The nanobody studied here covers a patch of the fluoride channel FluC where helices give way to a short, glycine-rich loop. The patch offers exposed backbone, small polar and nonpolar side chains, and positively charged arginines.

Target: MSFLLVAAGGALGSMGRYGVSLLAMAWLGAAFPWGTLAVNILGSGAIGVLAGQGISGGARLFWVTGILGGFTTFSAFSLEAALLWERAAWQGALYVAASLGLGLAAFALGWWLARGG

Starting nanobody: DVQLVESGGGLVQPGGSLRLSCAASGRTSSIKAMGWFRQAPGKEREFVVAINKHGWTDDAVSLEGRFTISRDNAKNTVYLQINSLRPEDTAVYYCASSSSYDVDPDTIAKEIDYWGQGTLVTVSS

A model of the two together, with the target as the first chain:
């Protein structure tokens, strides 16, 4: 049962990430990895809320390990950071700083909201 | 500050069902999670199931999902539904409360602030 929950959530999460990537490409273009930035920030906020609420058990496997695990991505982030760095070091540095800063801030906000502000 | 009163224990036949209640009183606003533990004769107290204020639950894997917790927030009361009772479920069942949202089976015992007095459940013909 546990692996099925992770698999189902992971499939849905990965599909969501792909959808965000398609939308980001369509609306914002390919010059900057807006899709990866968006899913990682939104995913960090979502995990902040769920963790702040104390999610546990099978629900945690489905939502956190599964959905949010598939929805966010460090591998694509790492590749995109490297490609931006090759273009200009400051672009890579900015992307890394924004991803970490906004991701952690989103987590903190989600956590704060879940604990009653 | 917090009083926990269990009820609903008794004698039940194998395969039967039982519903335990735990009412919390006192400074209940500090309660972030409530749950059930049990202690069989000659054994250590073990975690059964818990629920937090946001409704997230977790249970001991060894109990195979036969134990279900629910909560009446208006009355600060949690219920333990025990199904398919087995003789090995014979134990004193304790209500517990925590000021932490954590209901993880591996860590919850360390987070418990208050314990109830316990209610005996006996499974035998």
């Amino acid at each position: 049962m546990s692996f099925l929950l992770v698999a189902a959530g992971g499939a849905l999460g990965s599909m969501g990430r792909y959808g965000v990537s398609l939308l980001a490409m369509a609306w914002l273009g390919a010059a900057f990895p807006w899709g990866t930035l968006a899913v990682n920030i939104l995913g960090s906020g979502a995990i902040g809320v769920l963790a702040g609420q104390g999610i546990s058990g099978g629900a945690r496997l489905f939502w956190v390990t599964g959905i949010l695990g598939g929805f966010t991505t460090f591998s694509a982030f790492s590749l995109e950071a490297a490609l931006l760095w090759e273009r200009a070091a400051w672009q890579g540095a900015l992307y890394v700083a924004a991803s970490l800063g906004l991701g952690l801030a989103a987590f903190a906000l989600g956590w704060w909201l879940a604990r009653g502000g | 500050d917090v009083q926990l009163v269990e009820s609903g224990g008794g004698l039940v036949q194998p395969g039967g069902s039982l519903r335990l209640s735990c009412a919390a009183s006192g400074r209940t606003s500090s309660i972030k999670a409530m749950g059930w533990f049990r202690q069989a004769p000659g054994k250590e107290r073990e975690f059964v199931v818990a629920i937090n204020k946001h409704g997230w639950t977790d249970d001991a894997v060894s109990l195979e999902g036969r134990f279900t917790i629910s909560r009446d927030n208006a009355k600060n009361t949690v219920y333990l539904q025990i199904n398919s009772l087995r003789p090995e479920d014979t134990a004193v069942y304790y209500c517990a409360s925590s000021s932490s949202y954590d209901v993880d089976p591996d860590t919850i015992a360390k987070e418990i602030d208050y314990w109830g007095q316990g209610t005996l459940v006996t499974v035998s013909s």

Residues are numbered sequentially along each chain, without an antibody numbering scheme. Every structure and every shift in binding below is computed, and none has been checked by experiment.

The nanobody starts out gripping mainly with its CDR2 loop, where Asn52, His54, Trp56 and Asp58 meet the target's stretch from Gln53 to Ala59, and His54 also reaches target Ala114. In the CDR3 loop, Tyr101 rests against target Gln53 and Arg115. Each design adds mutations to the best design so far and is compared with it.

What do N52E and W56G do in CDR2?

Prediction: Computed binding goes down sharply. Asn52 hydrogen-bonds to the backbone of target Gln53 and Gly54, while Trp56 hydrogen-bonds to Gln53 and lies across the loop. Glutamate cannot donate hydrogen bonds and glycine has no side chain, which may be why no reliable pose emerges.

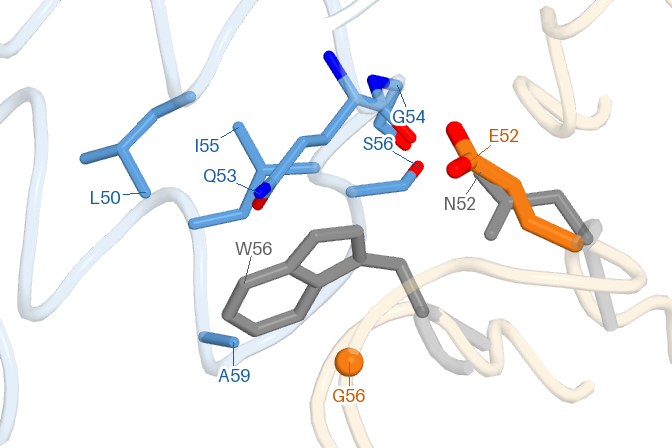
W56G and N52E on the earlier pose near target Gln53 and Gly54, with old side chains gray, new ones orange and target residues blue. Throughout, dashed lines are the polar contacts of just the one model drawn; a bond that most other predictions lack is treated as absent in the text.

How about D58L with Y101L and D104S?

Prediction: The trio is predicted to be very damaging. Leucine cannot replace Asp58's hydrogen bonds to target Ser56 and Gly57, and it lacks Tyr101's flat ring. Asp104, in CDR3, only grazes the target. The new complex cannot be modelled with confidence.

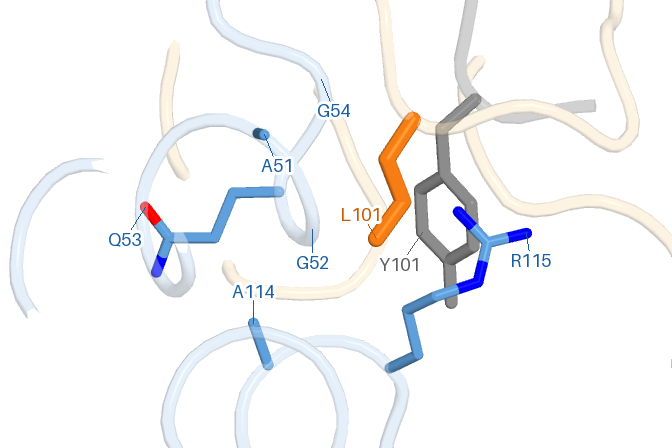
Y101L beside target Gln53 and Arg115.

And D58Q, Y101F and D104F at the same positions?

Prediction: Again, computed binding falls steeply. Glutamine stays polar and phenylalanine keeps the ring at 101, yet the pose is uncertain. Both acidic side chains are gone, which may matter near target Arg60.

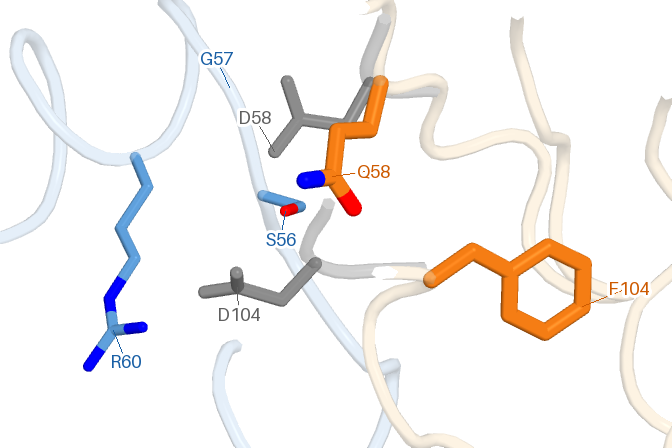
D58Q and D104F on the earlier pose, near target Ser56, Gly57 and Arg60.

What happens with S29F in CDR1 and E111K in CDR3?

Prediction: Computed binding goes up, and both mutations are carried forward. Neither position touches the target steadily before or after, so contacts do not explain the gain.

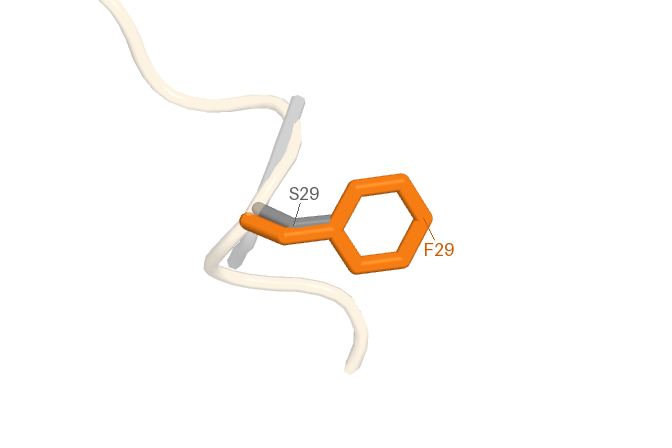
S29F, with no target residue close enough to draw.

How do H54Y and V103I fare?

Prediction: They are predicted to be strongly damaging. His54 sits against target Gln53 and hydrogen-bonds to the backbone of Ala114, while Val103 skims target Gly54 and Ser56. Both replacements are larger, but without a trustworthy pose the cause is unclear.

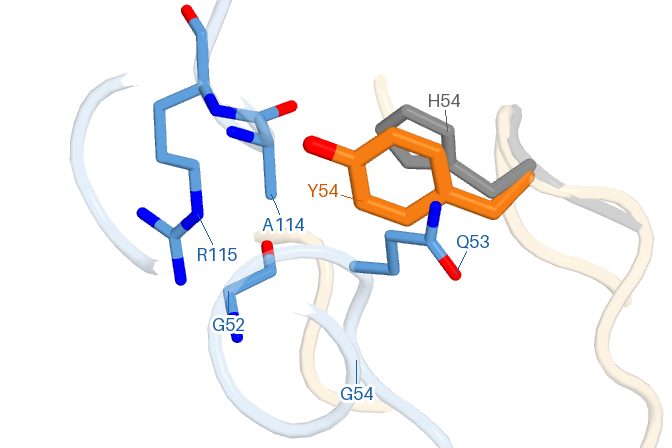
H54Y on the earlier pose, near target Gln53 and Ala114.

What about H54Q, Y101W and D104H?

Prediction: Computed binding drops a long way. In the best design so far, Asp104 forms a salt bridge with target Arg60, which a mostly neutral histidine is unlikely to keep. The ring at 54 also goes, the one at 101 grows, and no dependable pose results.

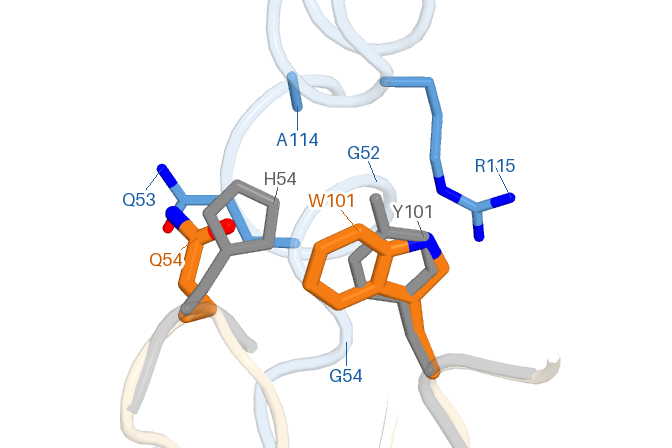
Y101W and H54Q on the earlier pose, near target Gln53, Ala114 and Arg115.

What if H54Y and V103I come with D102E?

Prediction: This set is predicted to be advantageous, and all three mutations are kept. Asp102 had no lasting contact, but the longer Glu102 forms a salt bridge with target Arg115. Tyr54 preserves the contacts of His54 and also packs against Ala114. Ile103 settles onto target Ser56, although the nanobody's Trp56 loses touch with target Gly54.

Only D102E separates this design from the earlier H54Y and V103I pair, so it makes the difference in this setting, probably by letting the negative charge reach the arginine.

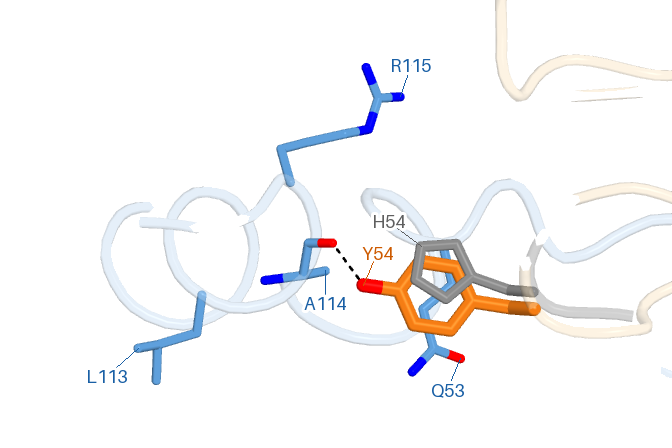
H54Y beside target Gln53, Ala114 and Arg115.

Where do N52Y and D58N lead?

Prediction: Computed binding goes down heavily, and the placement becomes doubtful. Tyrosine may be too bulky where Asn52 meets the target backbone. Asparagine matches Asp58 in size but swaps an accepting oxygen for a donor group, which could upset its bonds to target Ser56 and Gly57.

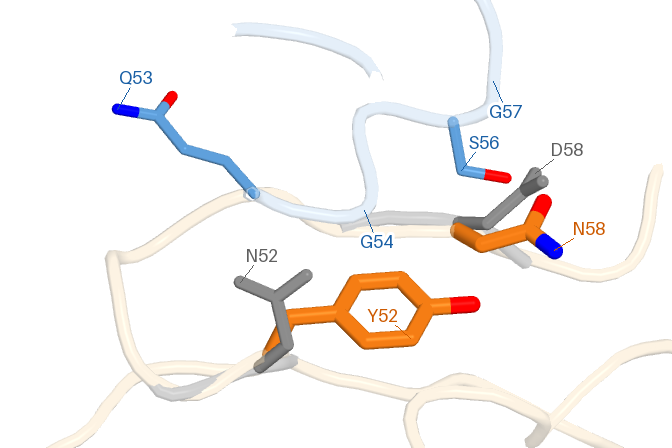
D58N and N52Y on the earlier pose, along target Gln53, Gly54, Ser56 and Gly57.

What is the effect of S98T and I112V in CDR3?

Prediction: They are predicted to be tolerated, with computed binding about level, and are not kept. Both are mild swaps at positions without steady target contact. Asp104 picks up a hydrogen bond to target Ser56, to no evident benefit.

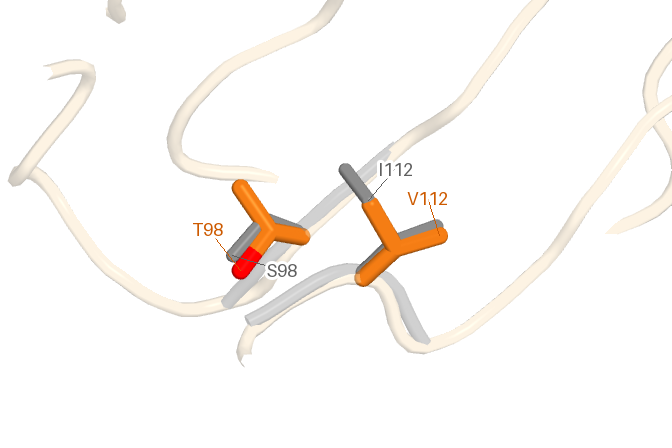
S98T and I112V, with no target residue within drawing range.

How does CDR3 respond to Y101S, I103L and D104M?

Prediction: The combination is predicted to be severely damaging. Leu103 still rests on target Ser56, but Ser101 only brushes the Arg115 that tyrosine packed against. Met104 gives up the salt bridge to Arg60, and the unchanged Glu102 loses its own to Arg115. The tyrosine may help hold that pairing in place.

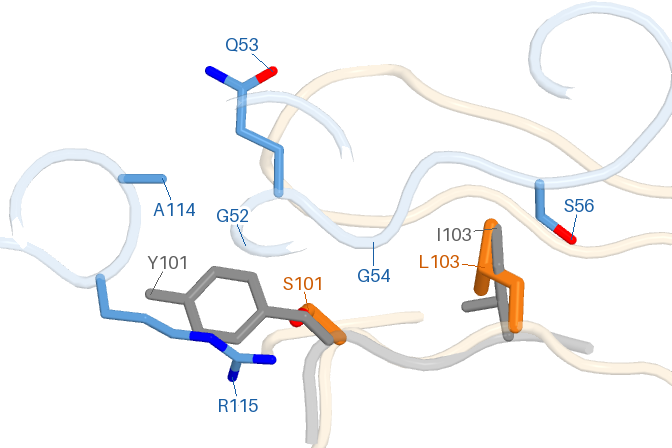
Y101S and I103L near target Gln53, Ser56 and Arg115.

What follows from Y54Q, W56M and D58H in CDR2?

Prediction: A large fall in computed binding follows. The mutations remove the rings lying on target Gln53 and the carboxylate bonded to target Ser56. Flexible glutamine and methionine probably make poor substitutes for flat surfaces, though no convincing pose is available to show it.

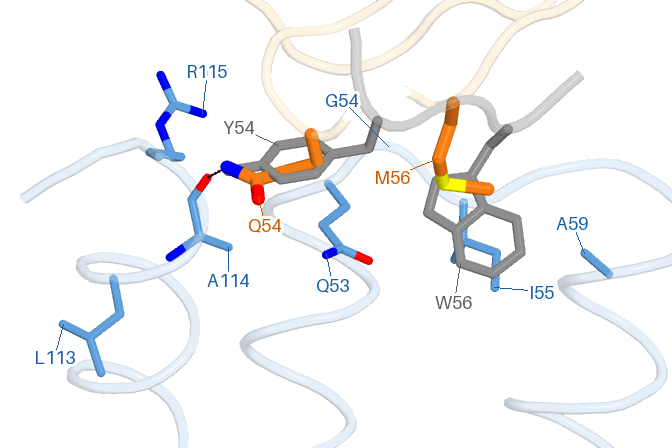
W56M and Y54Q near target Gln53, Ile55, Ala59 and Ala114.

What about Y54A with D104N?

Prediction: This pair is predicted to be highly damaging. Alanine is too short to span target Gln53 and Ala114 as Tyr54 does, and asparagine lacks the charge that pairs with Arg60. Either could explain the unsettled pose.

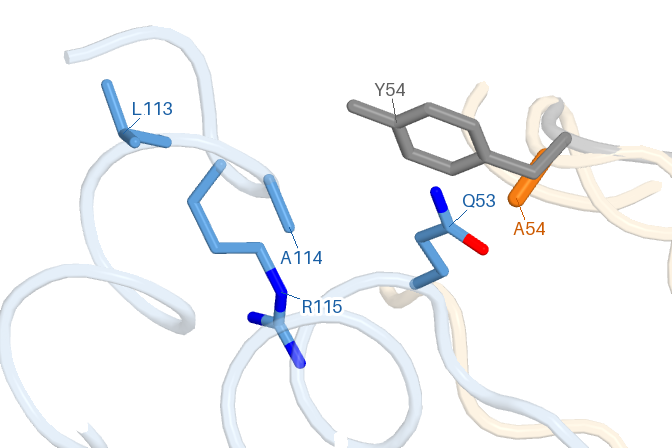
Y54A on the earlier pose, near target Gln53 and Ala114.

What do the reversions E102D and K111E do?

Prediction: They send computed binding far down, leaving the pose in doubt. Position 111 had no steady contact, while the shorter aspartate probably falls short of target Arg115. That fits the earlier comparison at 102, although K111E may contribute.

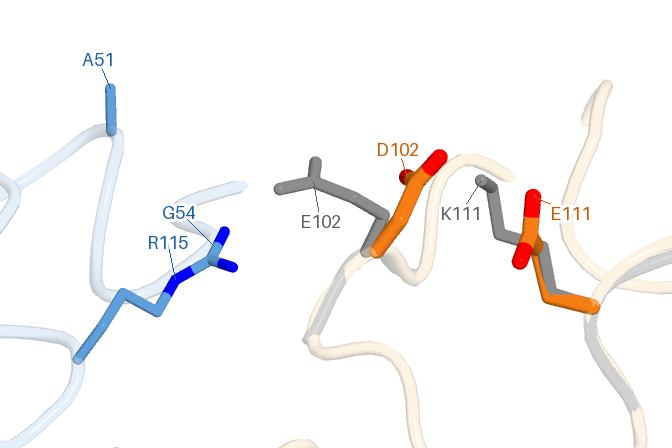
E102D and K111E on the earlier pose, with target Ala51, Gly54 and Arg115.

How do D58Q and E102Y work out?

Prediction: Computed binding goes down by a wide margin. Tyrosine cannot form Glu102's salt bridge with target Arg115, and glutamine changes both length and charge where Asp58 meets target Ser56 and Gly57. No firm pose is found.

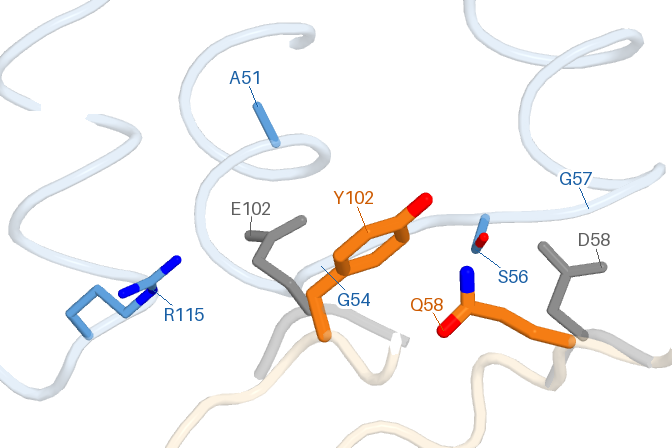
D58Q and E102Y on the earlier pose, near target Ser56, Gly57 and Arg115.

What comes of Y54F and Y101N?

Prediction: Together they are predicted to be very damaging. Phe54 stays on target Gln53 but loses both the packing and the hydrogen bond at Ala114, the bond presumably needing tyrosine's hydroxyl. Asn101 trades packing on Arg115 for hydrogen bonds to the backbone of target Gly52 and Gln53, which apparently do not compensate.

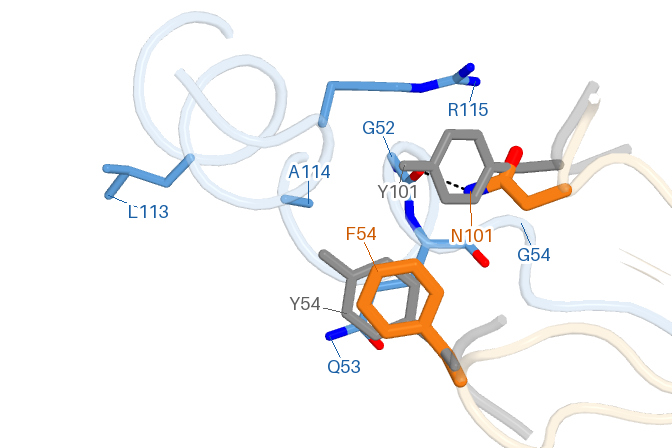
Y101N and Y54F near target Gly52, Gln53, Ala114 and Arg115.

How about E102Q and D104E?

Prediction: Computed binding declines steeply, with no clear pose. Gln102 keeps the length but loses the charge facing target Arg115, while Glu104 keeps the charge facing Arg60 but adds length. These salt bridges may need both properties, though the mutations are not tested separately.

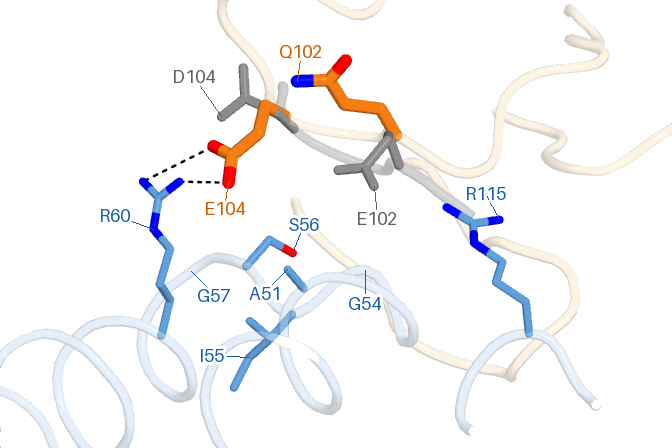
D104E and E102Q near target Arg60 and Arg115.

What happens with Y54H, Y101N and E102Y?

Prediction: The set is predicted to be badly damaging. His54 packs on target Gln53 and bonds to its backbone, Asn101 bonds to the backbone of target Gly52 and Gln53, and Tyr102 leans on target Gly54. These positions no longer hold Ala114 or Arg115, which likely outweighs the new contacts.

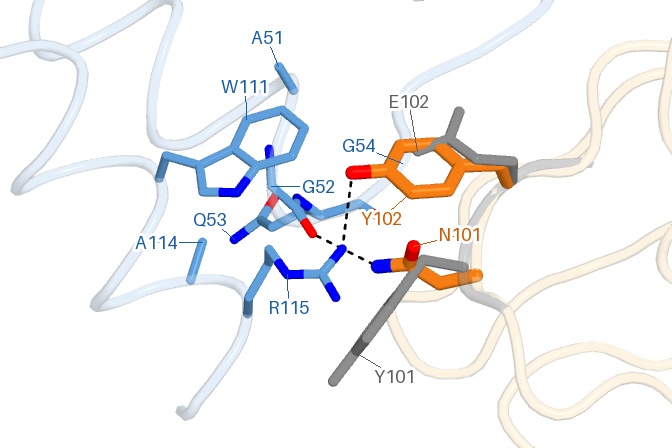
E102Y and Y101N near target Gln53, Gly54 and Arg115.

And Y54E with Y101N and D104G?

Prediction: Computed binding goes down greatly. The rings against target Ala114 and Arg115 disappear along with the charge facing Arg60, and the resulting pose is too uncertain to interpret.

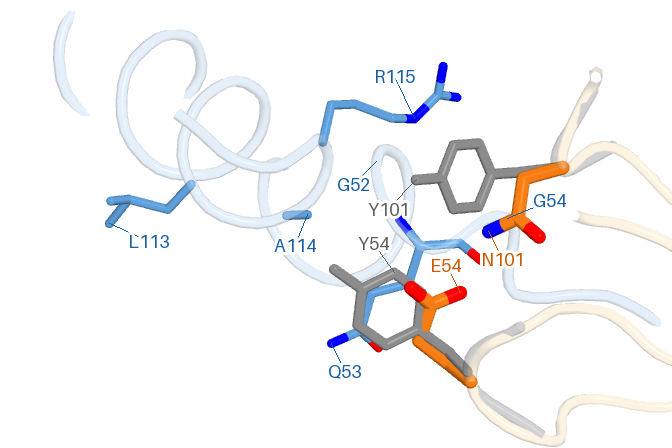
Y101N and Y54E on the earlier pose, near target Gln53, Ala114 and Arg115.

The best design overall carries S29F, H54Y, D102E, V103I and E111K. Its computed binding is far above that of the starting nanobody, and its interface is modelled with moderate confidence.

Final nanobody: DVQLVESGGGLVQPGGSLRLSCAASGRTFSIKAMGWFRQAPGKEREFVVAINKYGWTDDAVSLEGRFTISRDNAKNTVYLQINSLRPEDTAVYYCASSSSYEIDPDTIAKKIDYWGQGTLVTVSS

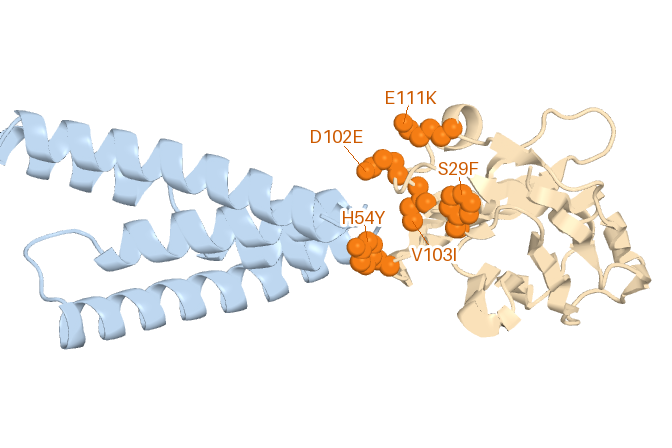
The final complex, with the target pale blue, the nanobody pale orange and the mutated side chains as orange spheres.

For this target, the predictions favor a CDR2 that combines short polar side chains with broad rings. Asn52 and Asp58 hydrogen-bond along the target loop, Trp56 covers target Gln53, Ile55 and Ala59, and Tyr54 offers a ring and a hydrogen-bond donor toward Ala114. In CDR3 they favor acids that reach the target's arginines, Glu102 for Arg115 and Asp104 for Arg60, with Tyr101 against Arg115 and nonpolar Ile103 on target Ser56.

They argue against neutralizing the acids, shortening Glu102, removing the rings, or trading the hold on target Ala114 and Arg115 for extra bonds to the backbone around Gln53. Because the mutations come in groups, this pattern is better supported than any single residue's role in it.